Mutating a minibinder against a bacterial aspartyl protease

The target is a bacterial aspartyl protease: MGLTTVDLEVANPSDITRWESVECLVDSGATYSVIPASVLDALGIRPIAEQEFRLANGDRIRRRKGSAAYRYGEHIGGADVIFGEDGDANLLGVMTLEALGLALDPLRRELRELPMLLSSAEECGAELRQCLDSLETLGARDPGRSAPVHEQGKMTEGQP

The starting minibinder is: PTVEDYEIMLRIAEQFMGPPEFFYQIMKDAWERYGDNPEFRRLYRRQVRRVKRKAERELRRAQ

Modelled complex:
């Protein structure tokens, strides 16, 4: 078997207090990584979309899709994840490799660091700016505080 | 979570490979979980500012 497998650590990107190790086949033909749904559910990763796939035999399947944090050695990144169902292989796909800054070396069948390239600000222009402005606005709140009472506590809001 | 945990989580969100909407959702969910913590709030704000500066540098490089 000329296949490459690695142990990949997976976590909820919004709560990285728990990591699970999953043995994955490195698959340069797969866009997305596929991780068992039971692992993703245990990590608290919620599906946020569905993805349709066409299999080699022509069949079409649908799988839930979410977001995961990934770690391989000192390499960490975040990318989409497919909730794997019974019978699915665990896959490490191209989007995850790029998020980790890695590529498969097909001659040596090992992962190696990518050259520094590829964070393309042009692709991220106005949409990324809108997201960042919204996150900045969110972060300007102080969620541990109620709205200030107007100078005195004599507001009529005391009426239920 | 420790300060290091917050920093790792925020770095992972910054490096997320996907549409900016997913980056936004990850950061928003993290704020909802940890935004009551003053250390998290400080790190979150620093991270957002850092990502904005990084995005500006990439735009200049692309000109």

All structures and binding effects described here are predictions, not measurements, and may be mistaken.

The first step, A30L in the binder's second helix, is predicted to be helpful. Like alanine, leucine rests against target Ser14, and its larger side chain may cover that loop more fully. Nearby, binder Arg33 and Tyr34 shift from target Asp15 to Ser14, while binder Ile26 loses a hydrogen bond to Ser14. This design becomes the reference, the best so far, on which further mutations are made and judged.

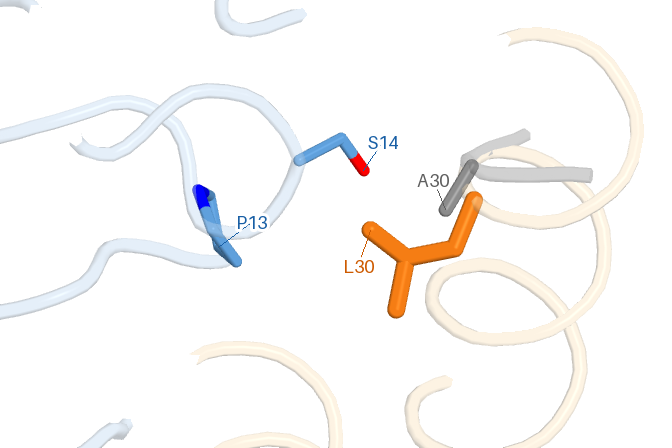
A30L beside target Pro13 and Ser14, with the old side chain gray, the new one orange and target residues blue. Dashes in these pictures mark polar contacts in a single prediction; the text counts only contacts that most of the models share.

E58R, late in the third helix, is predicted to be harmless but no improvement. Glutamate only grazes target Cys124, and arginine only grazes target Ala121, so charge probably matters little here. The reference keeps Glu58.

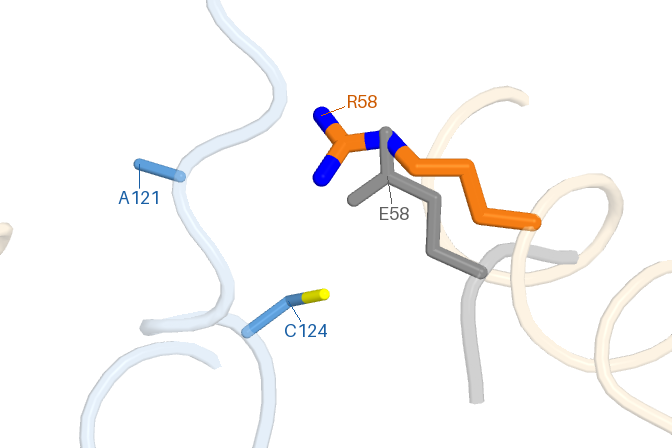
E58R with target Ala121 and Cys124.

With P1R, the design is less likely to bind, by the model. The binder's N-terminal proline brushes target Thr17, whereas arginine finds no stable partner. A few distant contacts also shift, but none clearly explains the decline. Pro1 stays.

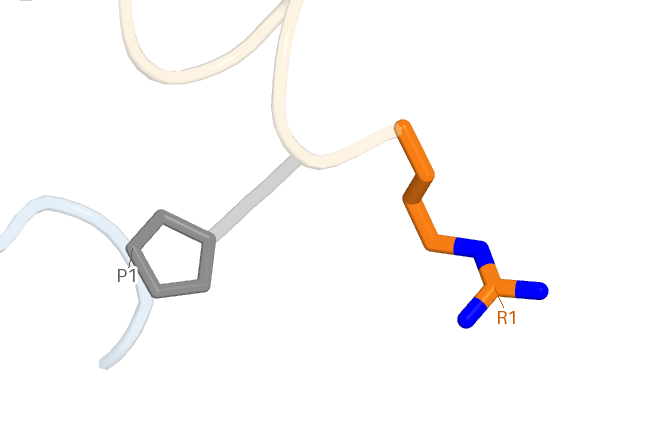
P1R, with the old binder laid onto the new pose and no target residue near enough to draw.

F16S+R45K is expected to hurt. In the binder's first helix, Phe16 lies across target strand residues Ser67, Gly78, Ala79 and Asp80, which the small serine hardly reaches. In its third helix, Lys45 loses the hydrogen bonds that arginine makes to the target backbone at Gly139 and Arg141. Either loss could be responsible, and neither mutation is kept.

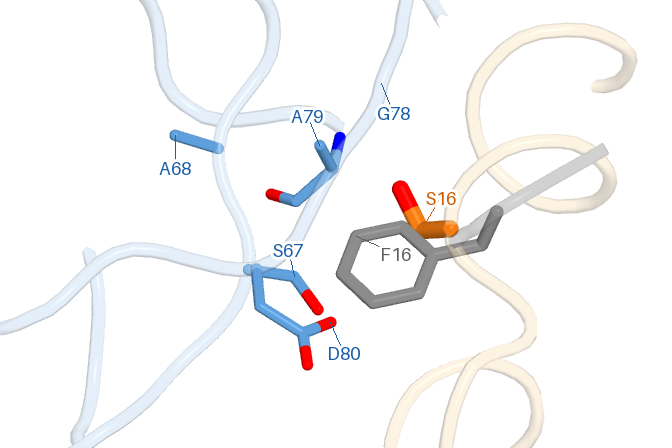
F16S with target Ser67, Gly78, Ala79 and Asp80.

The F16W+D29Q variant is predicted to bind more weakly. Tryptophan covers the same target residues as phenylalanine. In the binder's second helix, Gln29 gives up aspartate's salt bridge to target Arg46 and merely skims target Ser14. The missing charge pair is a plausible cause, although the bulkier ring may contribute. The reference is unchanged.

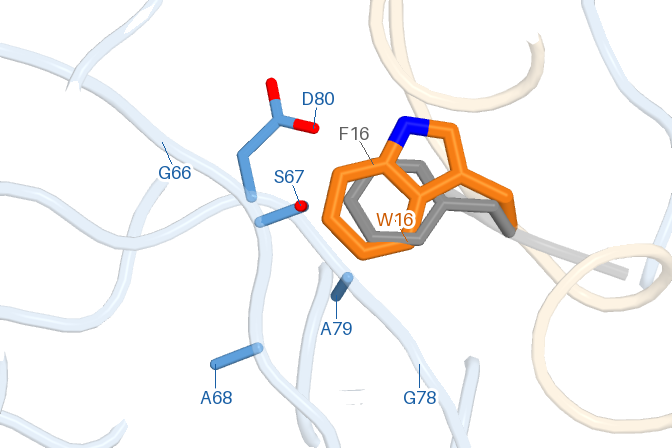
F16W against target Ser67, Gly78, Ala79 and Asp80.

F16H+D36S is predicted to be harmful and is set aside. Binder His16 keeps most of the ring's packing and adds hydrogen bonds to the target backbone at Ala68 and Ala79. Binder loop residue 36 sits at the fringe, near target Pro143, in either form. A polar ring must shed water to bind, so the new bonds may not repay that cost, though the two mutations are not tested separately.

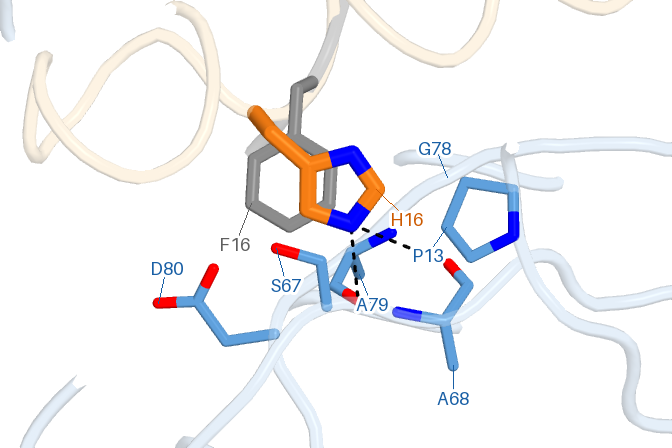
F16H among target Ser67, Ala68, Gly78 and Ala79.

P20A+F23A makes binding less likely, by the model. Both sites lie early in the binder's second helix, facing a target helix. Binder Ala20 touches target Cys131 in place of Glu127 and Leu128. Binder Phe23 nestles among target Leu128, Leu132 and Leu135, while alanine there makes no lasting contact. Uncovering these leucines is the likelier problem, and the pair is dropped.

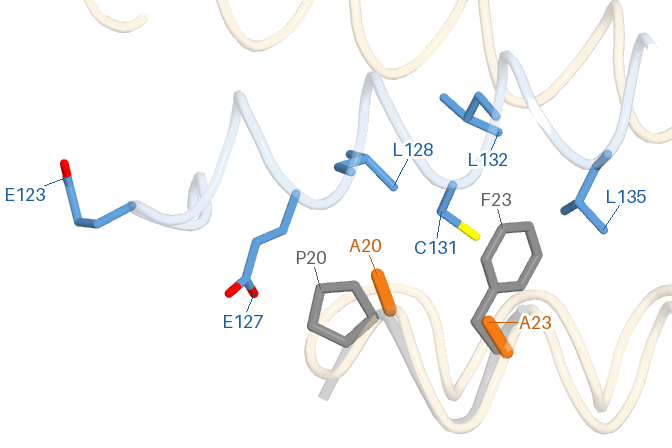
P20A+F23A facing target Glu127, Leu128, Cys131, Leu132 and Leu135.

M17P+K52R is predicted to be damaging. In a binder loop, Met17 forms a backbone hydrogen bond with target Gly78 and touches target Ala79, Glu98 and Ala99. Proline, which has no backbone NH and restricts the loop's shape, touches only target Met95. In the binder's third helix, Arg52 preserves lysine's packing against target Leu132 and its salt bridges to Asp133 and Glu136. Suspicion therefore falls mainly on proline, but neither mutation is retained.

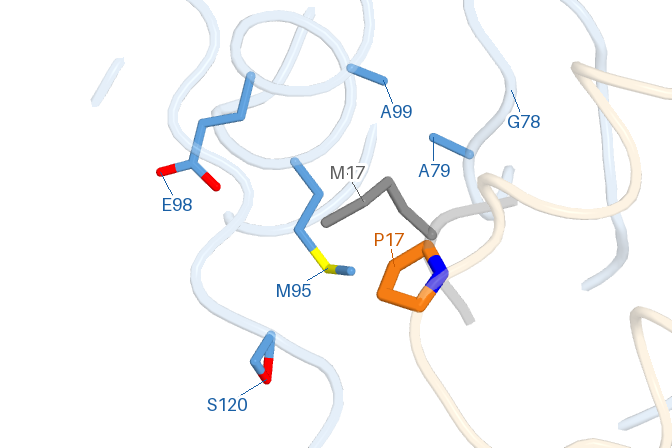
M17P near target Gly78, Ala79, Met95, Glu98 and Ala99.

Weaker binding is predicted for Y34R, at the end of the second helix. Arginine keeps tyrosine's hydrogen bond to the backbone of target Ser14, but the salt bridge from binder Asp29 to target Arg46 disappears. The added positive charge may disturb that pairing. Tyr34 remains.

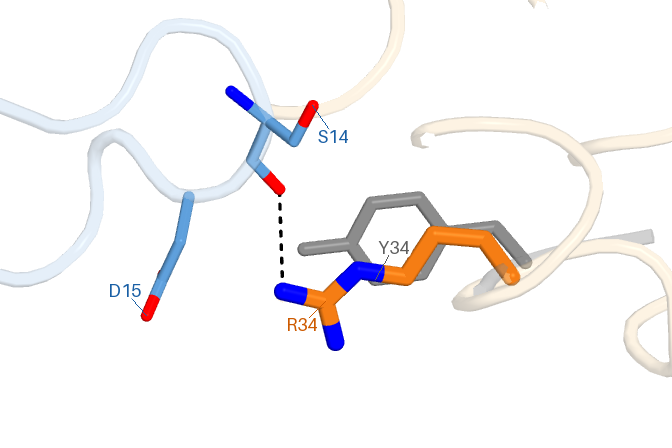
Y34R beside target Ser14 and Asp15.

Y34M is expected to hurt badly and is discarded. The binder can no longer be placed reliably on the target, so there are no new contacts to interpret. Methionine cannot donate tyrosine's side-chain hydrogen bond to target Ser14, which may be why it fares worse than arginine.

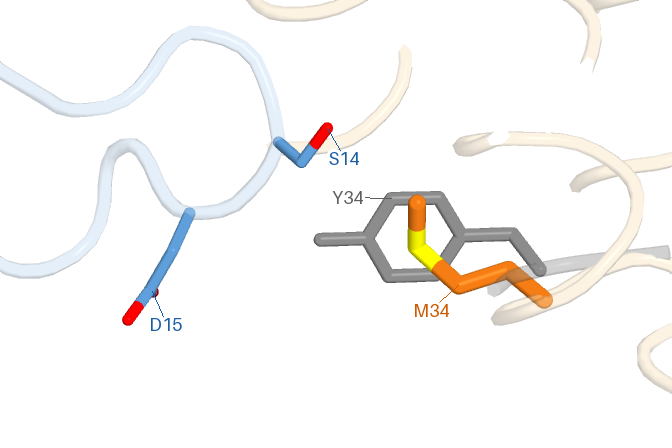
Y34M with target Ser14 and Asp15.

I12A+R45L is predicted to be severely damaging, and the binding arrangement is again uncertain. In the reference, Ile12 of the binder's first helix sits against target Ala69 and Ile76, and binder Arg45 bonds to the target backbone. Alanine removes hydrophobic bulk, and leucine has no side-chain hydrogen bond donor. Either could matter, and the reference stands.

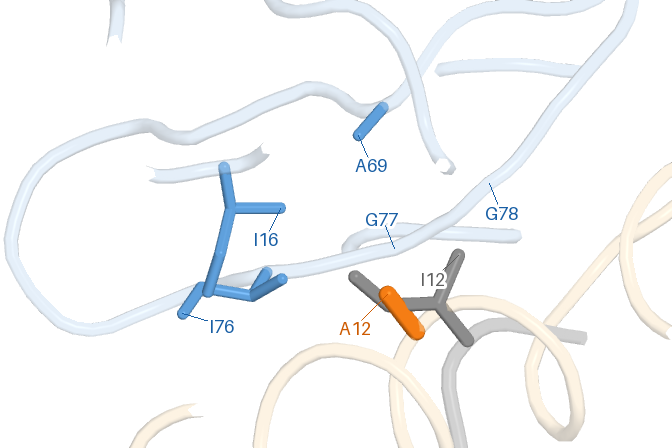
I12A with target Ile16, Ala69, Ile76, Gly77 and Gly78.

The Q15N+P20V variant is predicted to bind more tightly. Binder residue 15, in the first helix, only skims target Gly78 before and after. Binder Val20 keeps proline's contacts with target Glu127 and Leu128 and also reaches Cys131. Fuller packing against this helix is a reasonable explanation, though valine's share is not isolated. Both mutations join A30L in the reference.

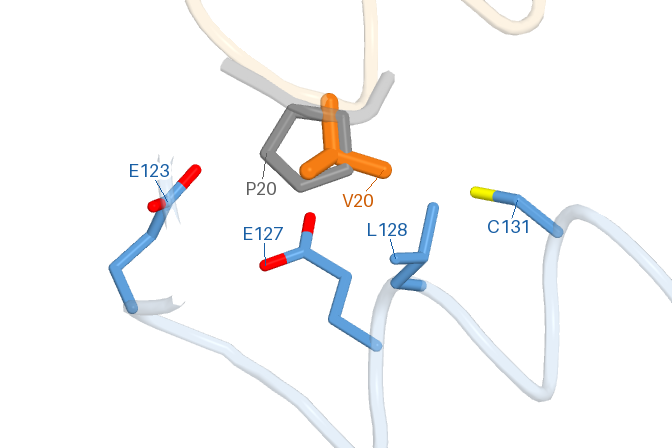
P20V facing target Glu127, Leu128 and Cys131.

With F22Y+I26T, the design is far less likely to bind, by the model. In the binder's second helix, Phe22 fits among target Ile48, Ala49, Lys65, Gly66 and Asp80, of which tyrosine retains only Ile48 and Asp80. Binder Ile26 presses against target Pro13 and Ser67, whereas threonine just brushes Pro13 and Ser14. Both mutations add a hydroxyl where nonpolar packing seems preferred, and neither is kept.

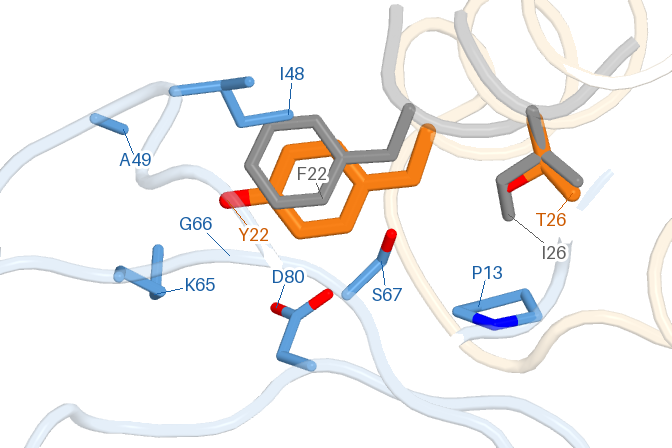
F22Y+I26T among target Pro13, Ile48, Ala49, Lys65, Gly66, Ser67 and Asp80.

M17E+F22Y is predicted to be very harmful. Binder Tyr22 shows the same reduced packing. Binder Glu17 keeps the backbone bond to target Gly78, but loses methionine's contacts with target Ala79, Asp80 and Met95 and brings a negative charge close to target Glu98. Repulsion may compound a poor tyrosine fit, although F22Y is never tested alone. The pair is rejected.

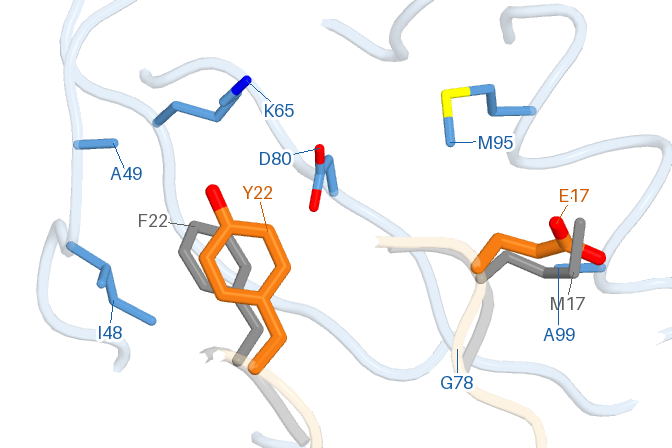
M17E+F22Y with target Ile48, Lys65, Gly78, Asp80, Met95 and Ala99.

P19E+G35K, a change in each of two binder loops, is predicted to be advantageous. The local contacts do not explain why: binder Glu19 places a like charge near target Asp80, which proline only grazes, and binder Lys35, like glycine, scarcely meets target Pro143. Elsewhere, binder Asn15 gains a hydrogen bond to the backbone of target Gly78 as binder Met17 loses its own, and binder Ile12 reaches target Gly77. The benefit may come from this rearrangement. Both mutations enter the reference.

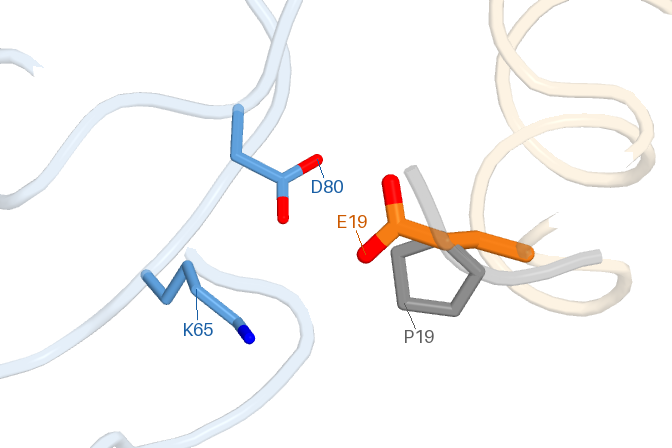
P19E near target Lys65 and Asp80.

Much weaker binding is predicted for E21S+I26E, which yields no dependable placement of the binder. In the reference's second helix, Glu21 leans on target Ile48, and Ile26 on target Pro13 and Ser67. Putting a charge in isoleucine's packed position is probably costly, though the serine may also play a part. The pair is dropped.

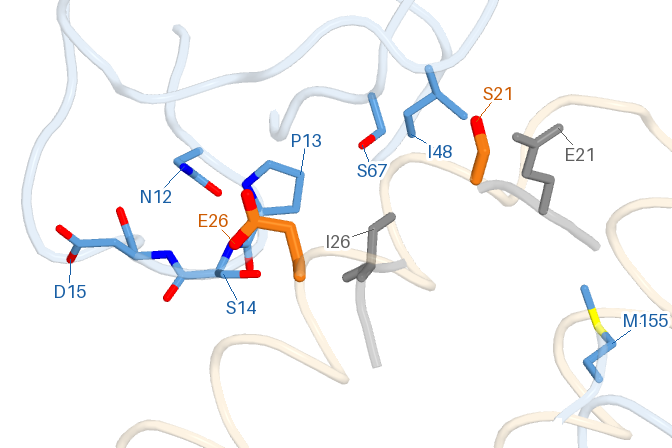
E21S+I26E laid onto the earlier design's pose, near target Pro13, Ser14, Ile48 and Ser67.

The best design carries Q15N+P19E+P20V+A30L+G35K and, by the model, is far more likely to bind than the starting one, with a confidently predicted interface: PTVEDYEIMLRIAENFMGEVEFFYQIMKDLWERYKDNPEFRRLYRRQVRRVKRKAERELRRAQ

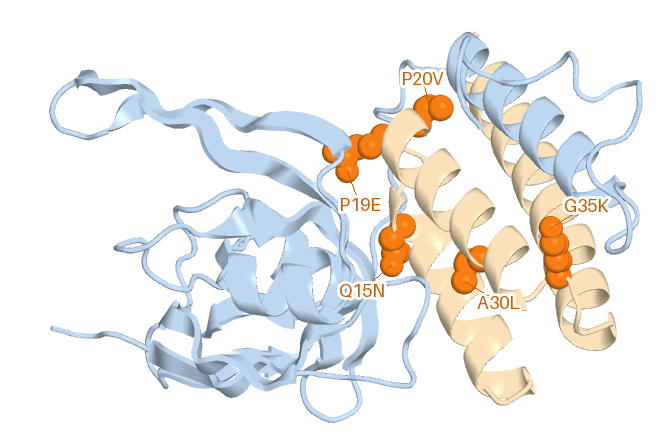
The whole final complex, with the target pale blue, the binder pale orange and side chains that differ from the start as orange spheres.

Against this target, the predictions favor a nonpolar core that spans the target's strands and the helix bearing Leu128, Leu132 and Leu135. Binder Ile12, Phe16, Phe22 and Ile26 cover the strands, while binder Val20 and Phe23 meet the helix. Variants that shrink these isoleucines and phenylalanines or make them more polar all fare worse, although each carries a second mutation.

Around that core, the predictions favor binder Leu30 and the hydrogen-bonding ring of Tyr34 at target Ser14, both supported by single mutations. Less directly, they favor an acid at binder position 29 facing target Arg46, arginine at 45 for the target backbone at Gly139, and a positive charge at 52 facing target Asp133 and Glu136. Binder Asn15, Glu19 and Lys35 are supported only as members of pairs. The predictions argue against arginine at binder position 1, against proline or glutamate in place of binder Met17, and against assuming that extra hydrogen bonds make a better design.